# Side-chain changes in a nanobody against an Adineta ricciae methyltransferase

Target, a SAM-dependent methyltransferase (possibly one domain of it): MNLSKHCCSAFAEPGEERQAFQAQGHQDYDNFLKYRAEEVHLGGVLILAHCCVNEQGSTGCDQALHLVYKCAQSFLAPEELLEFNYSTYLNSYAECIDPDLLARHSFQLIKAGFARIASPLYAKYRDGKLTLDEFAHAKSEWIRSWSESSLEQALKTTGLRSNENTEQVLNQIWTRYEEEVREKPGEYDDCTFCTYMALKKI

Starting nanobody: QVQLVESGGGLVQAGGSLRLSCAASRSTFFIFLMGWYRQAPGKQRELVADIFFFGSTNYADSVKGRFTIARDNAKNTAYLQMNSLKPEDTAVYYCNAILFGLFLRQLWGQGTQVTVSS

This is the structural model for those sequences.
């Protein structure tokens, strides 16, 4: 499955691409619960945590994800860019705790919550414990660690580059990312939204 | 990348105590949840205890009152104090961590043998 206008399905416009990613994400979560139900004994407790979007559909790191895509656009061929997407699907809190879905898999919801998990890097920068250069570099390393395998997969799938050229393009992307963060550090007070829950196998 | 470094297992007589520790090395990630699962031969892996970043804990019924989990957020380290150990506590204990960054990652330690002799 491909996204024609972004690397993250949370930013897909309404239409066939968005619907396809949402349907896959719902199916993956359904299968995940099915397998967990097979692994947990009757009366057992399962603790889950999932990334999610908030009520506005925000990931909490929207600016970081937009910047990754912008940087990829600057260096990837159109065919490579089309193949670049994250495999992770972000359900809402309500979708994660859907009582009908949980009951279908013989789970009873004991408790659930929604959390905003702020990045420690921005707090350190704000508090003067990181310089601007250290912060921008750390943010680049952070995003690289989550993104590079998806970029490598896209580059390998299209087969347009040698291994050396692949490494060069990736380094160009992350260098550009770091430069952009350095220019606007306040835009990268990233967070992650989390749904957490305790389930009982019934 | 991030690795979980486990320590503290071993052989102990029934009624004794052990303390397991698990540290996330080189972590620049937020560690939302840390804990231990255990697996005895021929049995499924089961939750022992875990602890959220904000201090809330969960325990298996079989260890309540005997085991205590705590974490040091500054060191990204969790500790499992295991008291009044019984032969049925014999298992491989696996540290587990849930990391948040751009998305979520679940990490497992390589496991620590705990053997409780009668």
């Amino acid at each position: 499955m491909n996204l024609s206008k972004h690397c993250c399905s949370a930013f897909a416009e309404p239409g066939e691409e968005r619907q396809a990613f949402q349907a896959q994400g719902h199916q993956d979560y359904d299968n995940f619960l099915k397998y967990r139900a097979e692994e947990v004994h009757l009366g057992g407790v399962l603790i889950l945590a999932h990334c999610c979007v908030n009520e506005q559909g925000s990931t909490g790191c929207d600016q970081a994800l937009h910047l990754v895509y912008k940087c990829a656009q600057s260096f990837l061929a159109p065919e490579e860019l089309l193949e670049f997407n994250y495999s992770t699907y972000l359900n809402s809190y309500a979708e994660c705790i859907d009582p009908d879905l949980l009951a279908r898999h013989s789970f009873q919801l004991i408790k659930a919550g929604f959390a905003r998990i702020a990045s420690p890097l921005y707090a350190k920068y704000r508090d003067g414990k990181l310089t601007l250069d250290e912060f921008a570099h750390a943010k680049s390393e952070w995003i690289r660690s989550w993104s590079e395998s998806s970029l490598e997969q896209a580059l390998k799938t299209t087969g347009l580059r040698s291994n050396e050229n692949t490494e060069q393009v990736l380094n160009q992307i992350w260098t550009r990312y770091e430069e952009e963060v350095r220019e606007k550090p306040g835009e990268y007070d990233d967070c992650t939204f989390c749904t957490y829950m305790a389930l009982k196998k019934i | 990348q991030v690795q979980l470094v486990e320590s503290g297992g071993g052989l102990v007589q029934a009624g004794g105590s052990l303390r397991l520790s698990c540290a996330a090395s080189r972590s620049t990630f937020f560690i939302f949840l840390m804990g231990w699962y255990r697996q005895a031969p021929g049995k499924q892996r089961e939750l022992v205890a875990d602890i959220f970043f904000f201090g809330s804990t969960n325990y298996a019924d079989s260890v309540k009152g005997r085991f205590t989990i705590a974490r040091d957020n500054a060191k990204n380290t969790a500790y499992l104090q295991m008291n009044s150990l019984k032969p049925e506590d014999t298992a491989v204990y696996y540290c587990n961590a849930i990391l948040f960054g751009l998305f979520l990652r679940q990490l497992w330690g390589q496991g620590t043998q705990v053997t409780v002799s009668s």

The site combined a helical face, including target W142, I143 and W146, with strands carrying I47, A49, C51, I117, T192, C194 and Y196, and loop residues Y86, T88 and L90. The nanobody's CDR3 reached all of these regions, while CDR1 and CDR2 lay mostly against the strands. Numbering is sequential along each chain, rather than by an antibody scheme.

All structures and binding outcomes here were predicted by computer, and none was measured. Each variant was made from, and compared with, the best design so far, called the current lead.

## CDR3 at W146 and CDR2 at Y196

L102Y ranked lower than the starting design. Nanobody L102 had nestled among target C61, L65, Y86, W142, I143 and W146, a largely hydrophobic pocket. Tyrosine may have been too bulky or polar for it, though the variant could not be placed reliably.

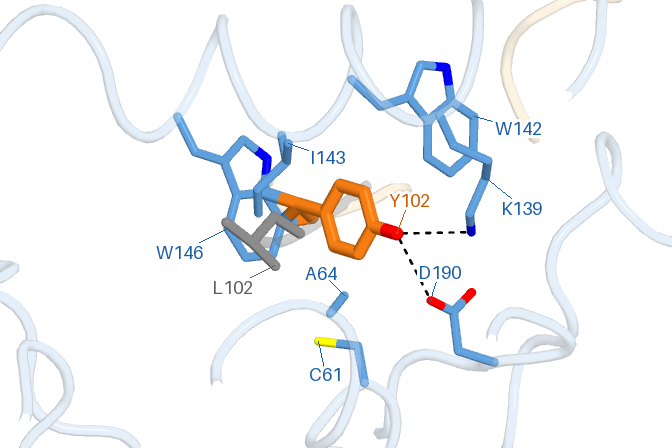
L102Y near target C61, W142, I143 and W146, with the old side chain gray, the new one orange and target residues blue. In every panel, a dashed line is a polar contact in that particular model; a bond that most other predictions lack is treated as absent in the text.

R105Y was predicted to weaken binding greatly. This CDR3 arginine had lain against target W146 and hydrogen-bonded to the S145 backbone. The variant's placement was uncertain, but a rigid ring may be a poor substitute for a flexible cation beside tryptophan.

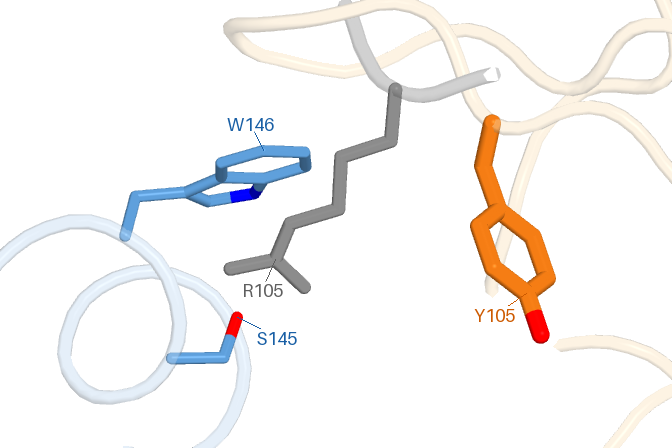
R105Y beside target S145 and W146.

With F54P in CDR2, the modelled interaction got weaker. The phenylalanine had rested on target Y196, whereas proline made no lasting contact. Nanobody F100 picked up target A49, which apparently did not offset the lost aromatic pairing or proline's constraint on the loop.

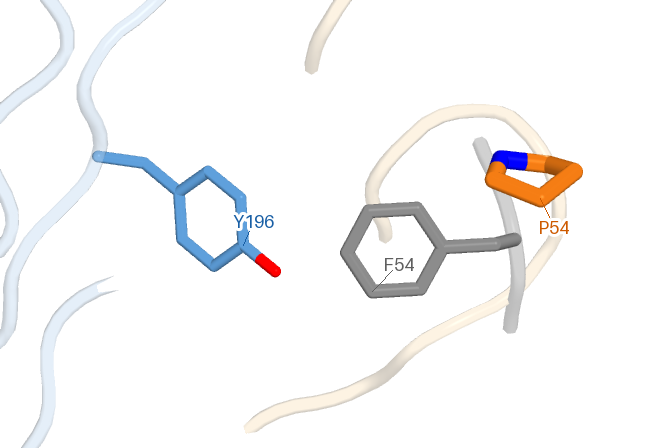
F54P beside target Y196.

F103M also ranked lower. The CDR3 ring had fitted against target Y86, T88, L90 and W146. Methionine is hydrophobic too, but gave no dependable binding geometry, suggesting that a flat shape mattered here.

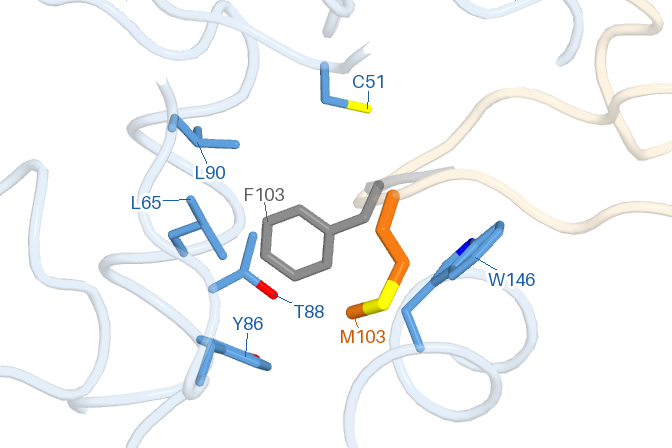
F103M among target Y86, T88, L90 and W146.

Combining L102S and F103H made the modelled interaction much weaker. Both swapped hydrophobic side chains around target W146 for polar ones, plausibly giving up buried nonpolar surface. The docking was unreliable, and the effects of the two changes could not be separated.

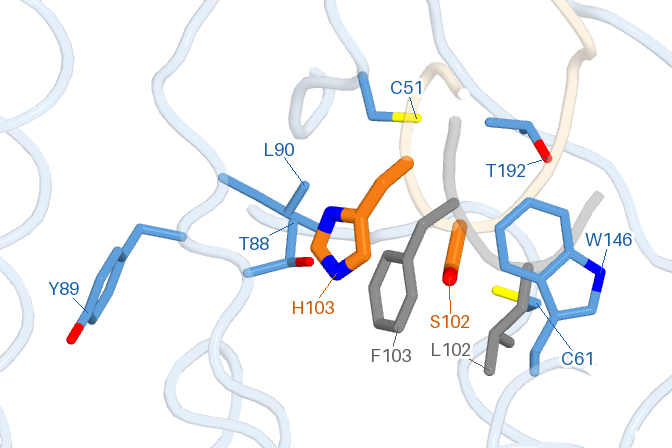
L102S and F103H, laid onto the earlier design's pose, near target C61, T88, L90 and W146.

## CDR3 between the strands and the loops

F100L was predicted to strengthen binding and became the current lead. Phenylalanine had touched target C51, I117, T192 and C194, while leucine kept only T192 and C194. The contacts alone did not explain the gain, although a smaller hydrophobic side chain may have let CDR3 settle more comfortably.

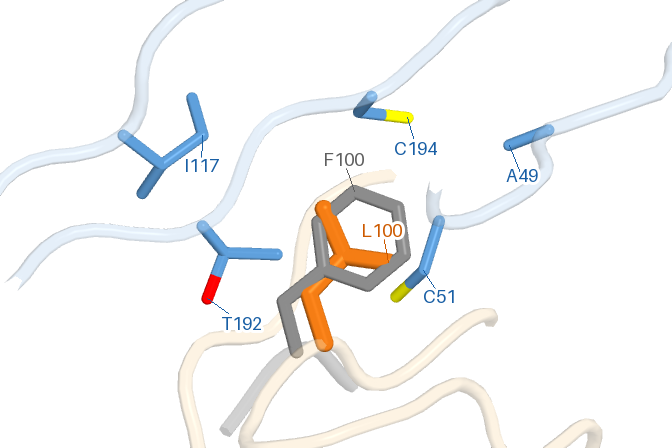
F100L near target C51, I117, T192 and C194.

F103Y ranked below this lead. Tyrosine retained target T88 and W146 and added a hydrogen bond to the W146 backbone, but lost Y86 and L90. Nanobody L102 also left target C61, while L100 gained C51. The new bond seemingly did not repay the lost packing.

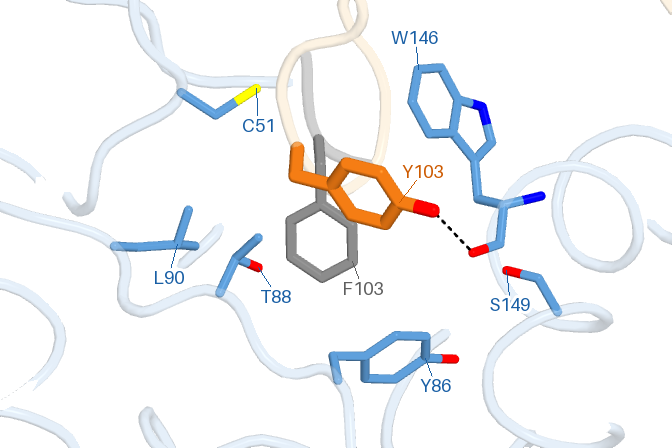
F103Y among target Y86, T88, L90 and W146.

F103H on its own weakened the modelled interaction. Like tyrosine, histidine held target T88 and W146 but missed Y86 and L90. Nanobody L100 traded target T192 for C51, L102 lost C61, and R26 formed a salt bridge with target E141. Together, these variants suggested that a ring at 103 needed to be nonpolar as well as flat.

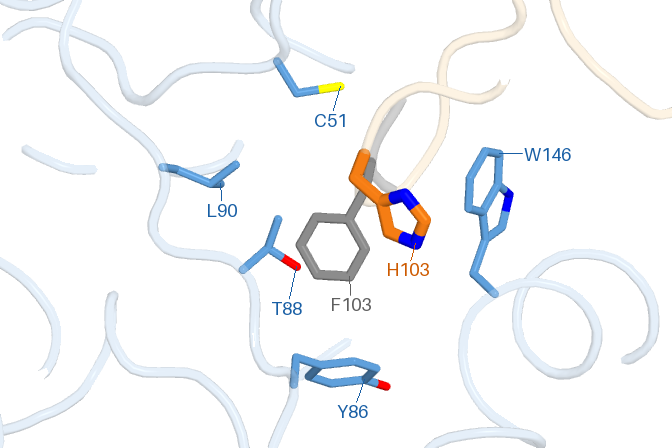
F103H among target Y86, T88, L90 and W146.

L99Y left the ranking about the same and was not kept. The CDR3 leucine had only grazed target W146, and tyrosine leaned on it more fully. That extra contact brought no clear predicted benefit.

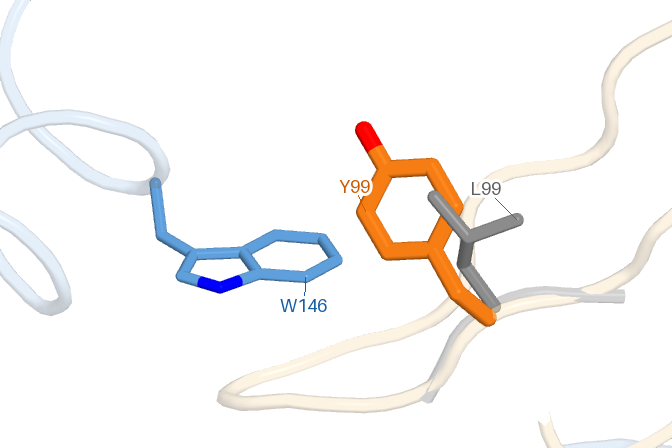
L99Y beside target W146.

L100Y together with F103V ranked far lower. The pair put a large polar ring where leucine had met target T192 and C194, and a short branched side chain where phenylalanine had spanned Y86, T88, L90 and W146. Either could have spoiled the fit, and the resulting complex was too uncertain to tell which.

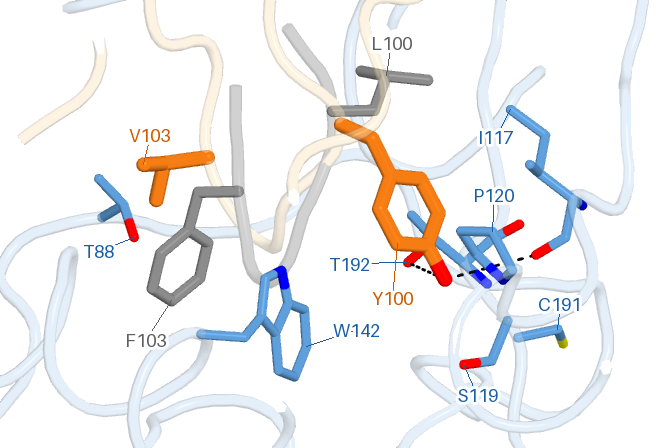
L100Y and F103V near target T88, I117, W142 and T192.

## CDR2 along the strands and CDR3 at the helix

F52Y with R105K strengthened the modelled interaction, and both were carried forward. In CDR2, Y52 stayed against target Y196. In CDR3, K105 kept a positive charge beside W146 but lost arginine's hydrogen bond to the S145 backbone, so that bond appeared dispensable. Elsewhere, nanobody S56 and the T57 backbone formed hydrogen bonds to target K111, and I98 reached target A49. These additions may explain the gain, but neither change could be credited alone.

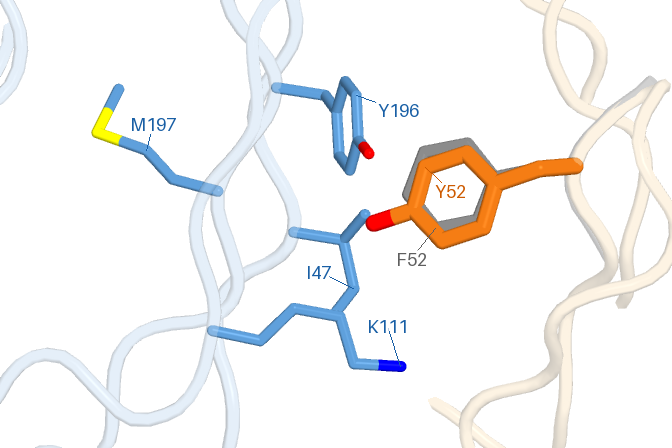
F52Y near target I47, K111 and Y196.

L102V was predicted to weaken binding. Valine still touched target L65, W142 and W146 but fell short of C61, Y86 and I143. Since tyrosine had also fared worse, the pocket seemed to suit leucine's intermediate size.

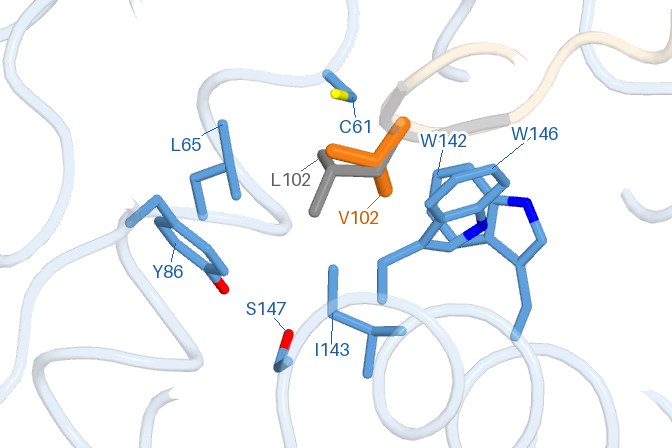
L102V among target C61, L65, Y86, W142, I143 and W146.

## The strands around I47, C51 and T192

L104Q ranked higher and became the current lead. By this stage the CDR3 leucine touched only target A49. Glutamine instead lay against H50 and hydrogen-bonded to the C51 backbone, so its amide probably satisfied an exposed polar group on the strand. Nanobody F29 also gained target S145, and L33 gained I47.

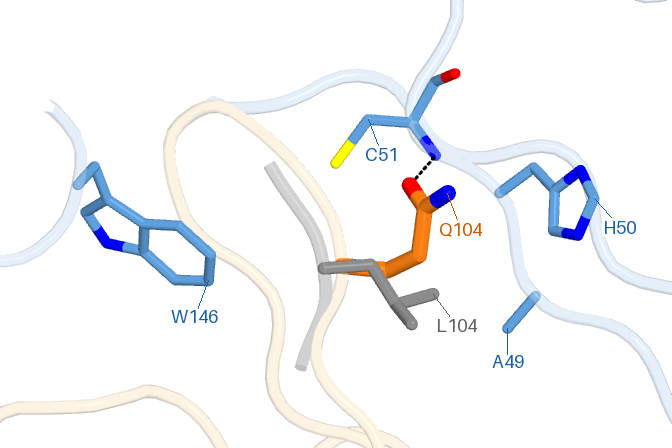
L104Q near target A49, H50 and C51.

D50G made little difference to predicted binding, and aspartate was retained. The CDR2 aspartate had contacted target I47, which glycine hardly reached, and nanobody N58 lost a hydrogen bond to target K111. Neither contact appeared decisive.

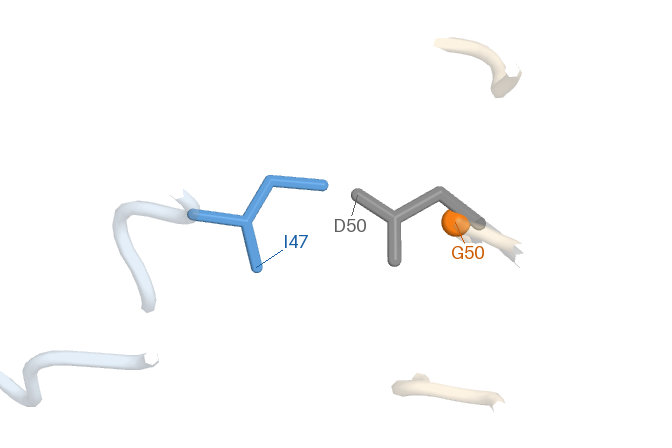
D50G beside target I47.

With G101V, the modelled interaction became far weaker. This CDR3 glycine had hydrogen-bonded through its backbone to target T192. No trustworthy arrangement emerged for valine, which may have crowded the target or disfavored a backbone turn that glycine allowed.

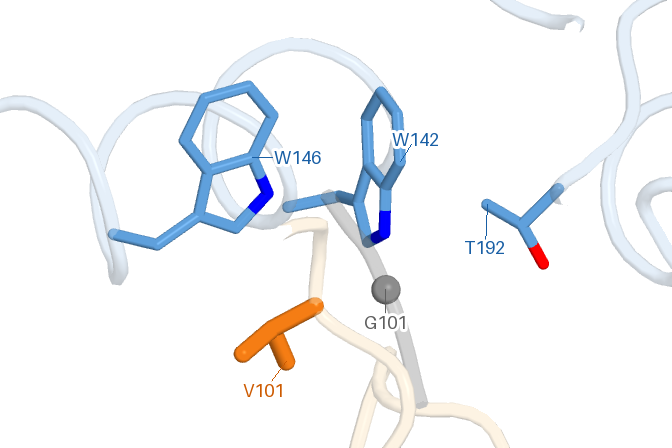
G101V near target W142, W146 and T192.

F103T plus Q104Y ranked much lower. Threonine kept target T88 but lost Y86, L90 and W146. Tyrosine gave up the hydrogen bond to the C51 backbone and only brushed target F32, A49, H50 and W146. Nanobody F29 gained target W142, but both changed positions had lost interactions, and either could have driven the drop.

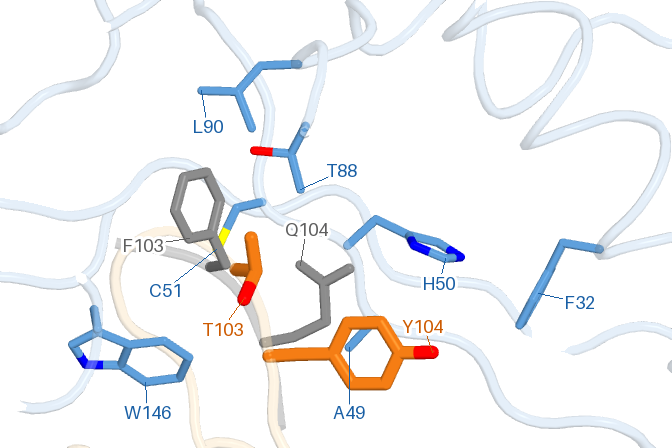
F103T and Q104Y near target H50, C51, T88, L90 and W146.

## What this target wants from a binder

The best design carried F52Y, F100L, L104Q and R105K. It ranked far above the start, and its interface was predicted with confidence.

Final nanobody: QVQLVESGGGLVQAGGSLRLSCAASRSTFFIFLMGWYRQAPGKQRELVADIYFFGSTNYADSVKGRFTIARDNAKNTAYLQMNSLKPEDTAVYYCNAILLGLFQKQLWGQGTQVTVSS

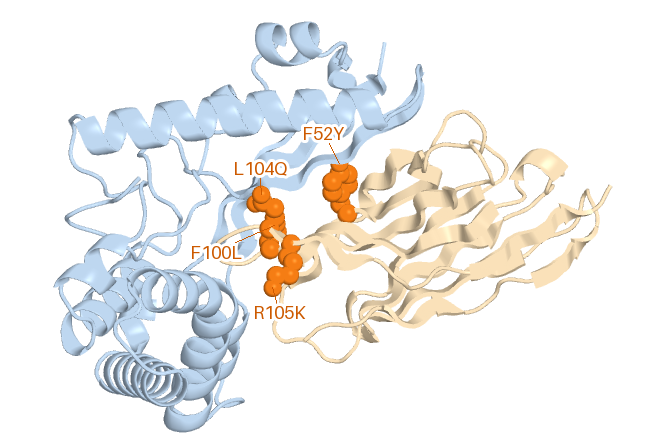
The final complex, with the target pale blue, the nanobody pale orange and side chains that differ from the start as orange spheres.

The predictions favored a closely fitted CDR3 core: leucine at 100 against target C51 and C194, glycine at 101 beside T192, leucine at 102 in the pocket by W142 and I143, and phenylalanine at 103 spanning Y86, T88, L90 and W146. Next to that core, they favored glutamine at 104 to reach the C51 backbone and a flexible cation at 105 against W146.

Outside CDR3, the favored design kept aromatic rings at 52 and 54 against target Y196, with nearby CDR2 hydrogen bonds to K111. Nanobody F29, F30 and F32 supplied further hydrophobic contact but were never varied. The changes tried at 50 and 99 were roughly neutral.

The predictions argued against valine at 101, a larger or smaller residue at 102, polar rings or methionine at 103, proline at 54 and tyrosine at 105. A new hydrogen bond appeared useful when the hydrophobic core stayed intact, and insufficient when it came at that core's expense.